Fitting a minibinder to 5-formyltetrahydrofolate cyclo-ligase

How does a small helical protein grip a site that is partly greasy side chains and partly bare backbone? This surface of Bacteroidaceae 5-formyltetrahydrofolate cyclo-ligase sets aromatic rings beside a glycine-containing loop. The rings invite nonpolar cover, while the loop's peptide groups need hydrogen-bond partners wherever water is displaced.

The target: MSQNNETKIDSYITALMTVYSPATNESDATHWFSTEDVYEAIKKIDPGTSVSLEDVYNSLLMGGFRFQPRPGTLGCEFRWMFKQK

The 92-residue starting binder: MKEEIRKATKKRFKEYAELMGLPEFLAMMAEYAGKDEYWEGYSLEEKVEMAELQIEIFEDKKEEYPEYKEEIEKVIKELKKQRDKFKKALKQ

The predicted pose of the binder on its target:
Amino acid sequence: MSQNNETKIDSYITALMTVYSPATNESDATHWFSTEDVYEAIKKIDPGTSVSLEDVYNSLLMGGFRFQPRPGTLGCEFRWMFKQK
Amino acid sequence: MKEEIRKATKKRFKEYAELMGLPEFLAMMAEYAGKDEYWEGYSLEEKVEMAELQIEIFEDKKEEYPEYKEEIEKVIKELKKQRDKFKKALKQ
């Protein structure tokens, strides 16, 4: 069950990486997604999944993506820096 | 008004601390709180209010997590630097 979710999240991140690559700096970022944005996208593809926010966070980190505060967000809004291929 | 923003900010910081782990969240806050880009797009009054709110939140975290006192003090130091900068600009 949790192993299946980890396997599924890896496949979703792999699919994501066919469209986006990790941006390594702010000037390369074309999109700034929250962890929840990615989670909701996964839920749209597989509504029955039990993937958690922590699963998404860890898989994005392992995929080389960077999570940091977005400029101009007083509430300290952390986002993933994505570069659209 | 302020209370709604206070509650939302506290909830957001708690969520990030839980997601990233507290020491990593604190290190990131210490890095970014002193950067002007973090604050851009807001009036000086809004910047002062948010800086004072965030200082209060992290002062409470010092009591809750004494094992991370030094890390939390780094965040507070950066926030106070920015608050004082904004206060000076506001009074000129």

All structures and binding outcomes here are computed predictions, not laboratory measurements.

Initially, the binder's first two helices cover target Phe67 and Phe78, while its following loop and third helix meet target Leu74. Each mutant is built on the working design, the best so far. Residues are the binder's unless labelled as the target's.

1. For Tyr16→Met, Glu18→Ala and Glu37→Thr together, we'd expect binding on par with the starting design's. On helix 1, Met16 keeps target Phe67 but loses target Glu77 and Phe78. Position 18 stays off the interface, and loop residue Thr37 retains a backbone hydrogen bond with target Gly72. New contacts elsewhere may offset the losses. Nothing is kept.

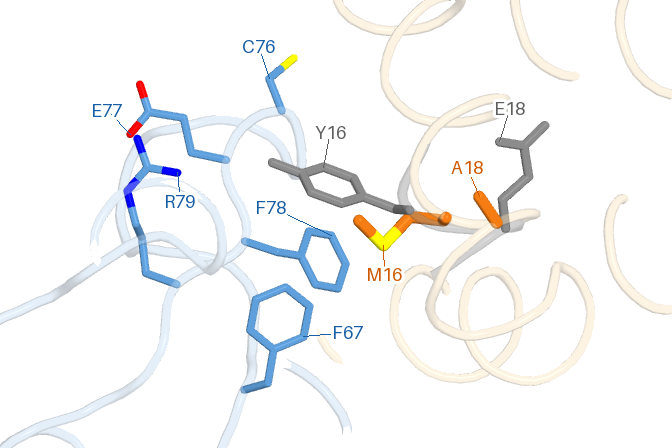
Tyr16→Met and Glu18→Ala with target Phe67, Glu77 and Phe78, showing old side chains in gray, new ones in orange and target residues in blue. Dashes in these pictures mark polar contacts in a single prediction; some don't hold up in repeat predictions, and the text doesn't count them.

2. Swapped into the working design, Tyr32→Phe leaves predicted binding about the same. This helix 2 ring loses its hydrogen bond to target Gln68 but still rests against target Gln68 and Pro69, suggesting that the hydroxyl adds little. Tyr32 stays.

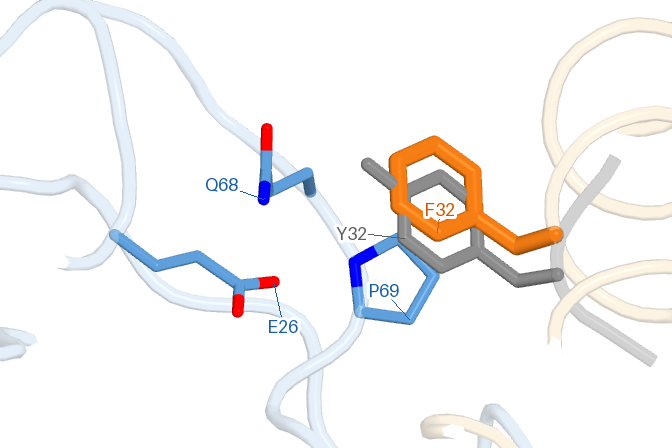
Tyr32→Phe with target Gln68 and Pro69.

3. I'd call Tyr38→Asp a heavy loser for predicted binding. The loop tyrosine lies against target Pro69, and a short, charged aspartate is probably poor cover for that nonpolar ring. The mutant cannot be placed reliably and is dropped.

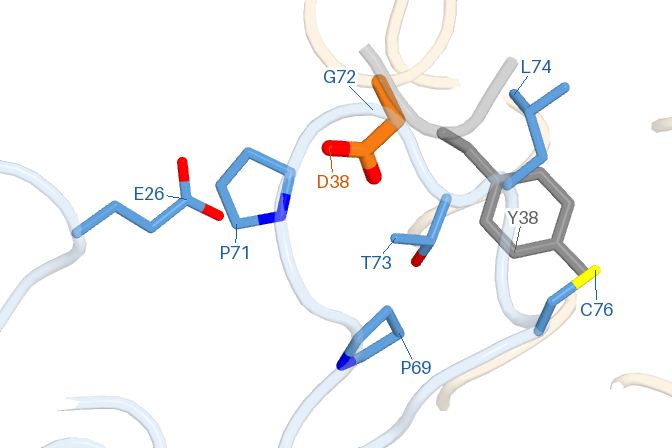
Tyr38→Asp with target Pro69, Pro71 and Leu74.

4. Swap in Met20→His and Phe25→Arg, and modelled binding ends up far weaker, with no dependable bound structure. Both original residues touch target Phe78, and Met20 also reaches target Tyr57 and Phe67. Polar groups plausibly suit this greasy patch badly, though either change could be responsible. Both are discarded.

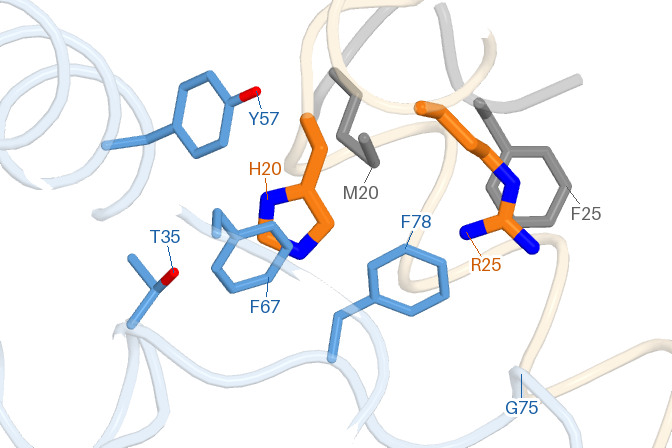
Met20→His and Phe25→Arg with target Tyr57, Phe67 and Phe78.

5. For Arg12→Tyr, we'd expect weaker binding than the working design's. From helix 1, the arginine only grazes target Gly75, Cys76 and Glu77. The mutant's placement is uncertain, so contacts cannot explain the loss. Arg12 stays.

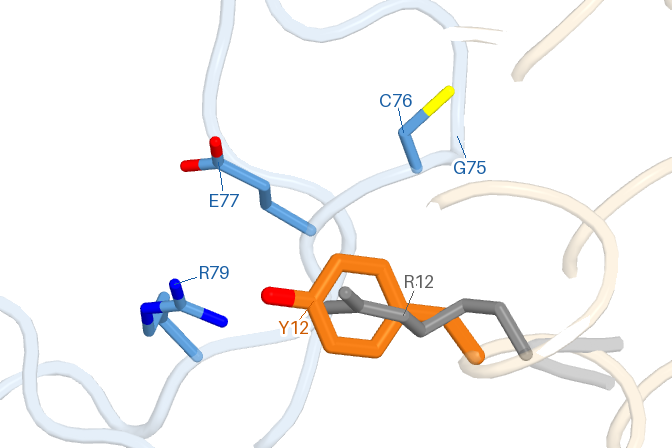
Arg12→Tyr with target Gly75, Cys76 and Glu77.

6. Together, Thr9→Ile and Tyr16→Ile boost predicted binding. On helix 1, Ile9 reaches target Cys76, which threonine does not hold. Ile16 gives up tyrosine's hydrogen bond to the target backbone and settles against target Cys76 and Phe78. Nonpolar cover around the cysteine may help, but neither change can be credited alone. Both carry forward.

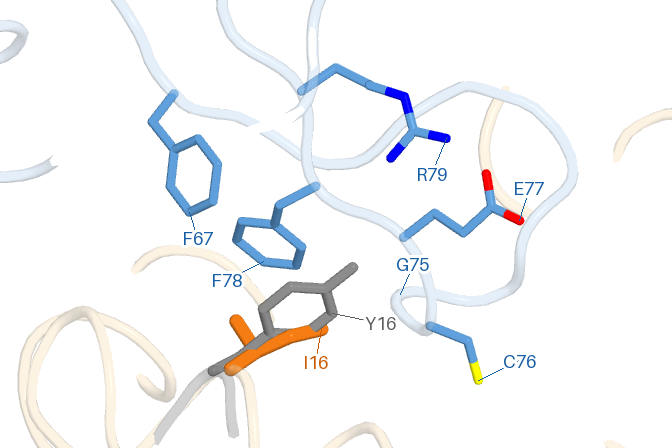
Tyr16→Ile with target Phe67, Cys76 and Phe78.

7. I'd call Phe13→Glu with Gln54→Trp a major predicted loss. Phe13 on helix 1 covers target Gly75 and Cys76, while Gln54 on helix 3 hydrogen-bonds to the backbone of target Leu74. Added charge, added bulk or both may spoil this fit. No trustworthy complex emerges, and neither change is kept.

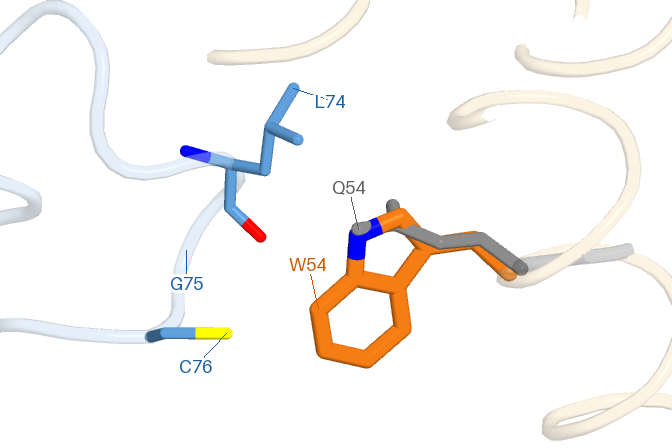
Gln54→Trp, with the mutant laid onto the earlier design's pose, beside target Leu74, Gly75 and Cys76.

8. Swap in Phe13→Trp and expected binding ends up much weaker. The larger ring loses hold of target Gly75 and Cys76, and Ile16 also leaves that cysteine. Tryptophan is aromatic too, so size or shape is the likely problem. Phe13 stays.

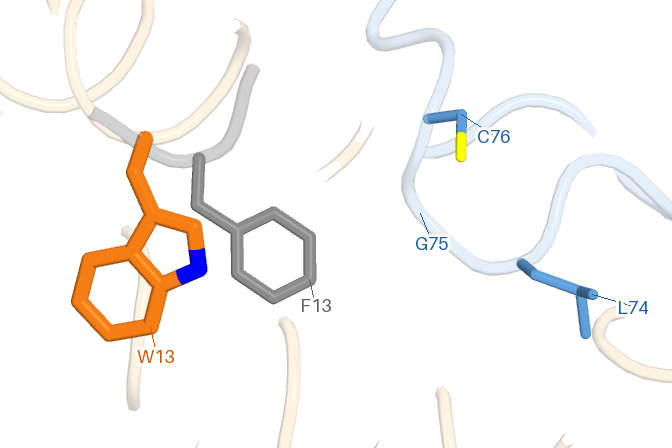
Phe13→Trp with target Leu74, Gly75 and Cys76.

9. For Tyr42→His, we'd expect stronger binding. In the working design, this loop tyrosine only leans on target Leu74. Histidine does so while hydrogen-bonding to the backbone of target Gly72, perhaps because its smaller ring places a donor more conveniently. His42 is adopted.

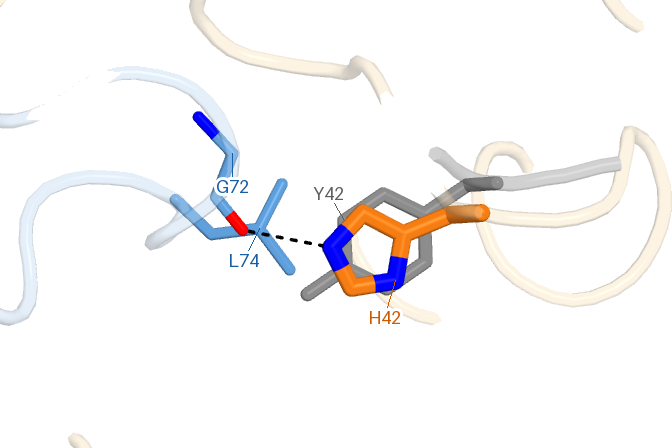
Tyr42→His with target Gly72 and Leu74.

10. Swapped into this newer working design, Arg12→Tyr severely impairs predicted binding. Tyrosine keeps the contacts arginine now makes with target Cys76 and adds packing and a hydrogen bond at target Phe78. However, Phe13 leaves target Gly75 and Leu19 leaves target Thr35, so the local gain may cost fit elsewhere. The change is dropped.

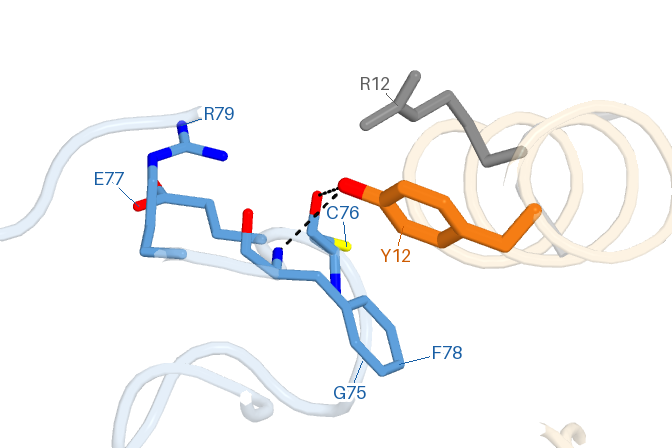
Arg12→Tyr with target Cys76, Glu77 and Phe78.

11. I'd call Arg12→Tyr, Glu15→Lys and Glu37→Ser together a predicted winner. Tyr12 lies against target Cys76 and Glu77 and hydrogen-bonds to the backbone of target Phe78. Lys15 forms a salt bridge with target Glu36, which glutamate would tend to repel. Ser37 leaves target Pro71 but keeps its backbone bond, and Tyr38 gains one with target Leu74. Since Tyr12 alone fares badly, one or both companions presumably make the difference. All three carry forward.

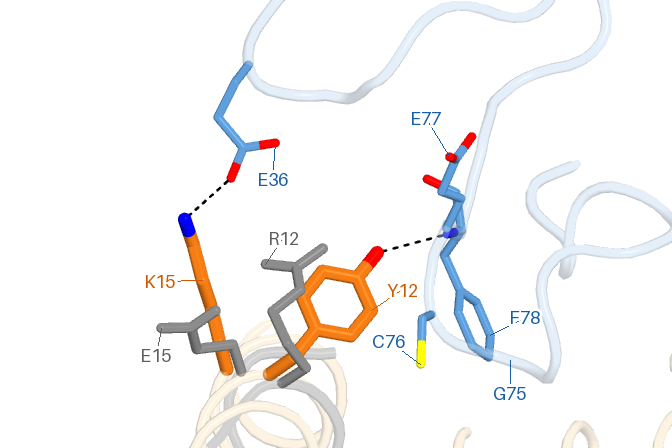
Arg12→Tyr and Glu15→Lys with target Glu36, Cys76 and Phe78.

12. Swap in Ile5→Lys and the design ends up a stronger binder in the model. Neither side chain at this helix 1 position consistently meets the target, so direct contacts do not explain the gain. Elsewhere, Phe13 regains target Gly75 and Tyr38 regains target Pro69, while other contacts lapse. Lys5 is kept.

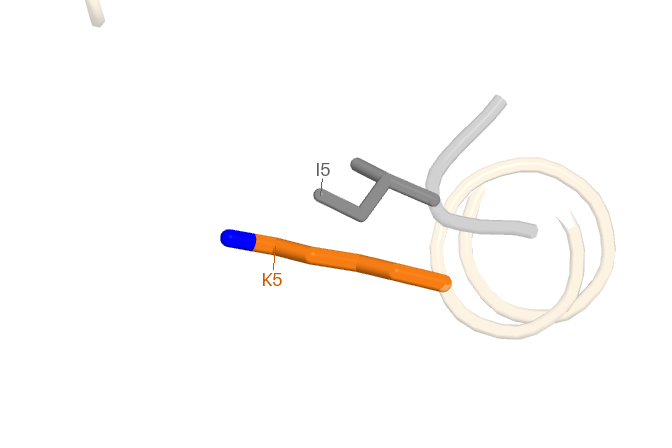
Ile5→Lys, with no target residue near enough to draw.

13. For Tyr12→Met with Ser37→Met, we'd expect far weaker binding. Met12 still touches target Cys76 but loses target Glu77 and the hydrogen bond to target Phe78. Met37 keeps its backbone bond and adds contact with target Pro71, making position 12 the likelier cause, though this pair cannot establish it. Both are discarded.

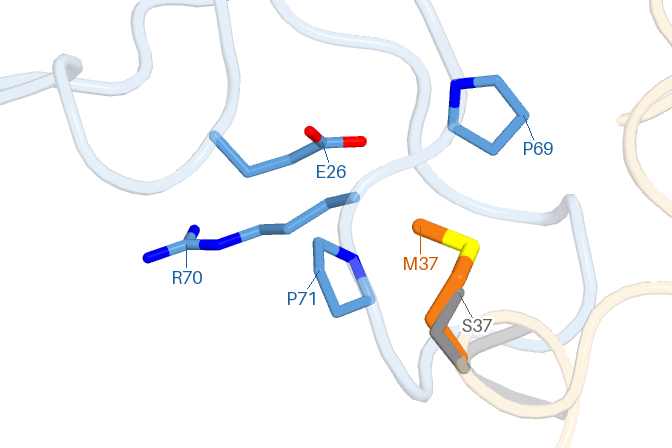
Ser37→Met with target Glu26, Pro69 and Pro71.

14. In the working design, Ile16→Met does not appreciably alter predicted binding. Both side chains cover target Phe67 and Phe78, so nonpolar character seems to matter more here than branching. Ile16 stays.

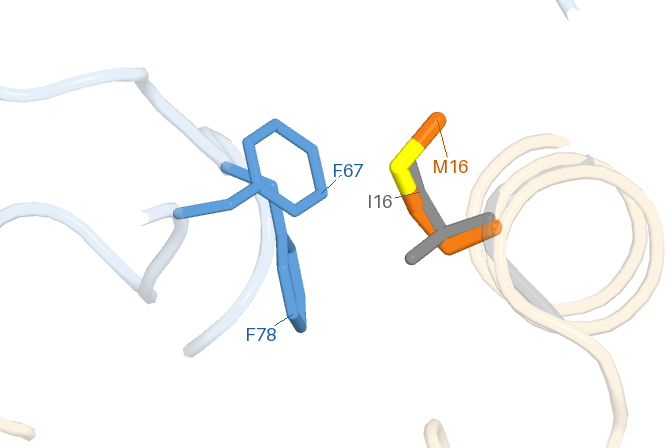
Ile16→Met with target Phe67 and Phe78.

15. I'd call Ile9→Phe a big loser for modelled binding. The ring keeps target Cys76 and reaches target Gly75, but Phe13 loses that glycine, and Tyr38 loses target Pro69 and its backbone-to-backbone bond with target Leu74. The extra bulk may unseat these neighbours. Ile9 stays.

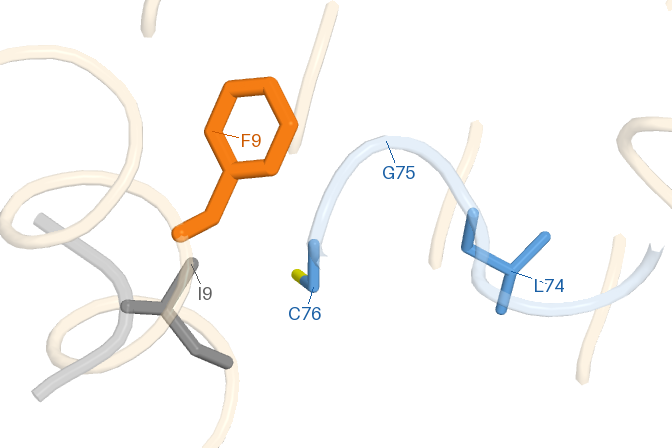
Ile9→Phe with target Leu74, Gly75 and Cys76.

16. Swap in Ile16→Val and the mutant is predicted to bind much like the working design. The shorter side chain keeps target Phe78 but misses target Phe67, apparently an expendable contact for this position. The change is not adopted.

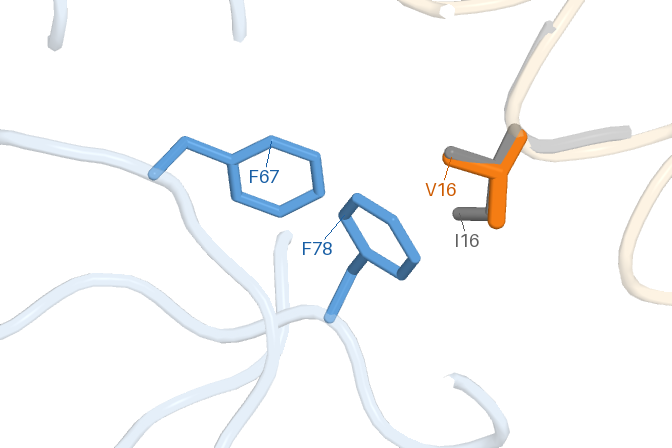
Ile16→Val with target Phe67 and Phe78.

17. For Tyr12→Met alone, we'd expect much weaker binding. Lacking tyrosine's ring and hydroxyl, methionine again loses target Glu77 and the bond to target Phe78, and Lys15's salt bridge also disappears. This change could therefore account for mutant 13 by itself. Tyr12 stays.

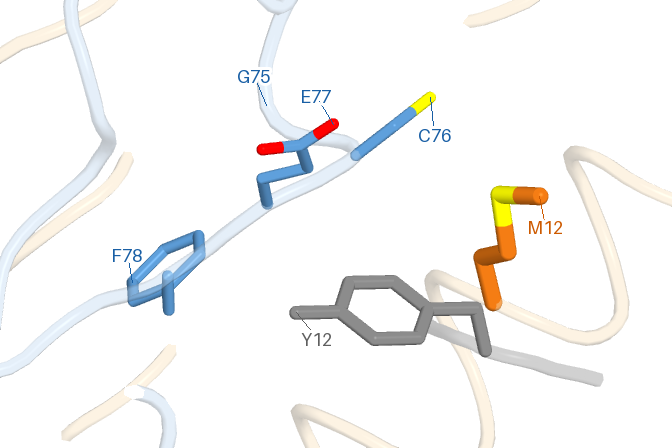
Tyr12→Met with target Cys76, Glu77 and Phe78.

18. Introduced together, Lys15→Arg, Ile16→Phe and Leu19→Gly greatly impair predicted binding. Arg15 preserves the salt bridge, but Phe16 loses target Phe67 and Phe78. Where leucine nestles against target Thr35, Leu53 and Tyr57, glycine merely brushes target Leu53 and Glu54 and may also loosen helix 1. Lost packing is a plausible cause, though the changes cannot be separated. None is kept.

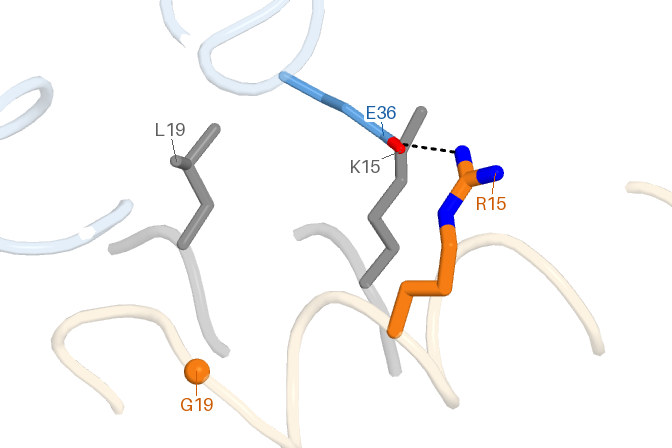
Leu19→Gly and Lys15→Arg near target Glu36, with the old binder laid onto the new pose.

The best design overall is mutant 12, carrying Ile5→Lys, Thr9→Ile, Arg12→Tyr, Glu15→Lys, Tyr16→Ile, Glu37→Ser and Tyr42→His. Its interface is modelled with confidence, and its predicted binding is far better than the starting design's.

Its sequence: MKEEKRKAIKKYFKKIAELMGLPEFLAMMAEYAGKDSYWEGHSLEEKVEMAELQIEIFEDKKEEYPEYKEEIEKVIKELKKQRDKFKKALKQ

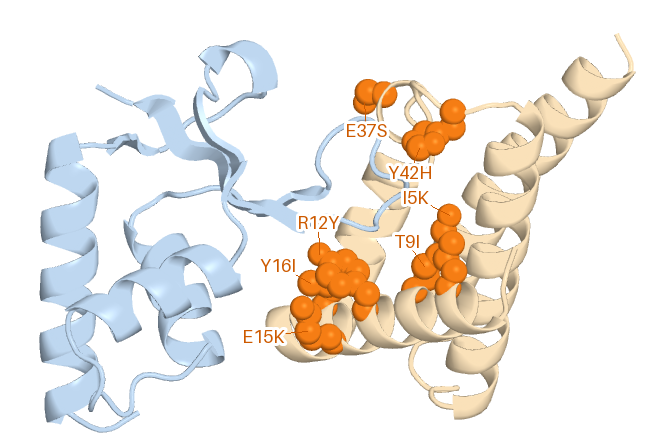
The final complex, with the target pale blue, the binder pale orange and side chains that differ from the start as orange spheres.

The predictions favor nonpolar cover for the patch around target Phe67 and Phe78, supplied by Ile16, Met20, Phe25 and Met28, with Leu19 against the neighbouring target helices. Position 16 also accepts methionine or valine. Target Pro69 is met by rings at positions 32 and 38, and position 32 can spare its hydroxyl.

Along the target loop, they favor Ile9 and Phe13 for packing, Trp39 and Met50 around target Leu74, and hydrogen bonds to the target backbone from Ser37, Tyr38, His42 and Gln54. Tyr12 is favored only in designs that also carry Ser37 and Lys15, the partner of target Glu36. Lys5 is preferred without any steady contact.

The predictions argue against bulkier rings at positions 9 and 13, aspartate at 38 and methionine at 12. Less certainly, because the changes come in groups, they also disfavor polar or charged residues at 13, 20 and 25, tryptophan at 54, phenylalanine at 16 and glycine at 19.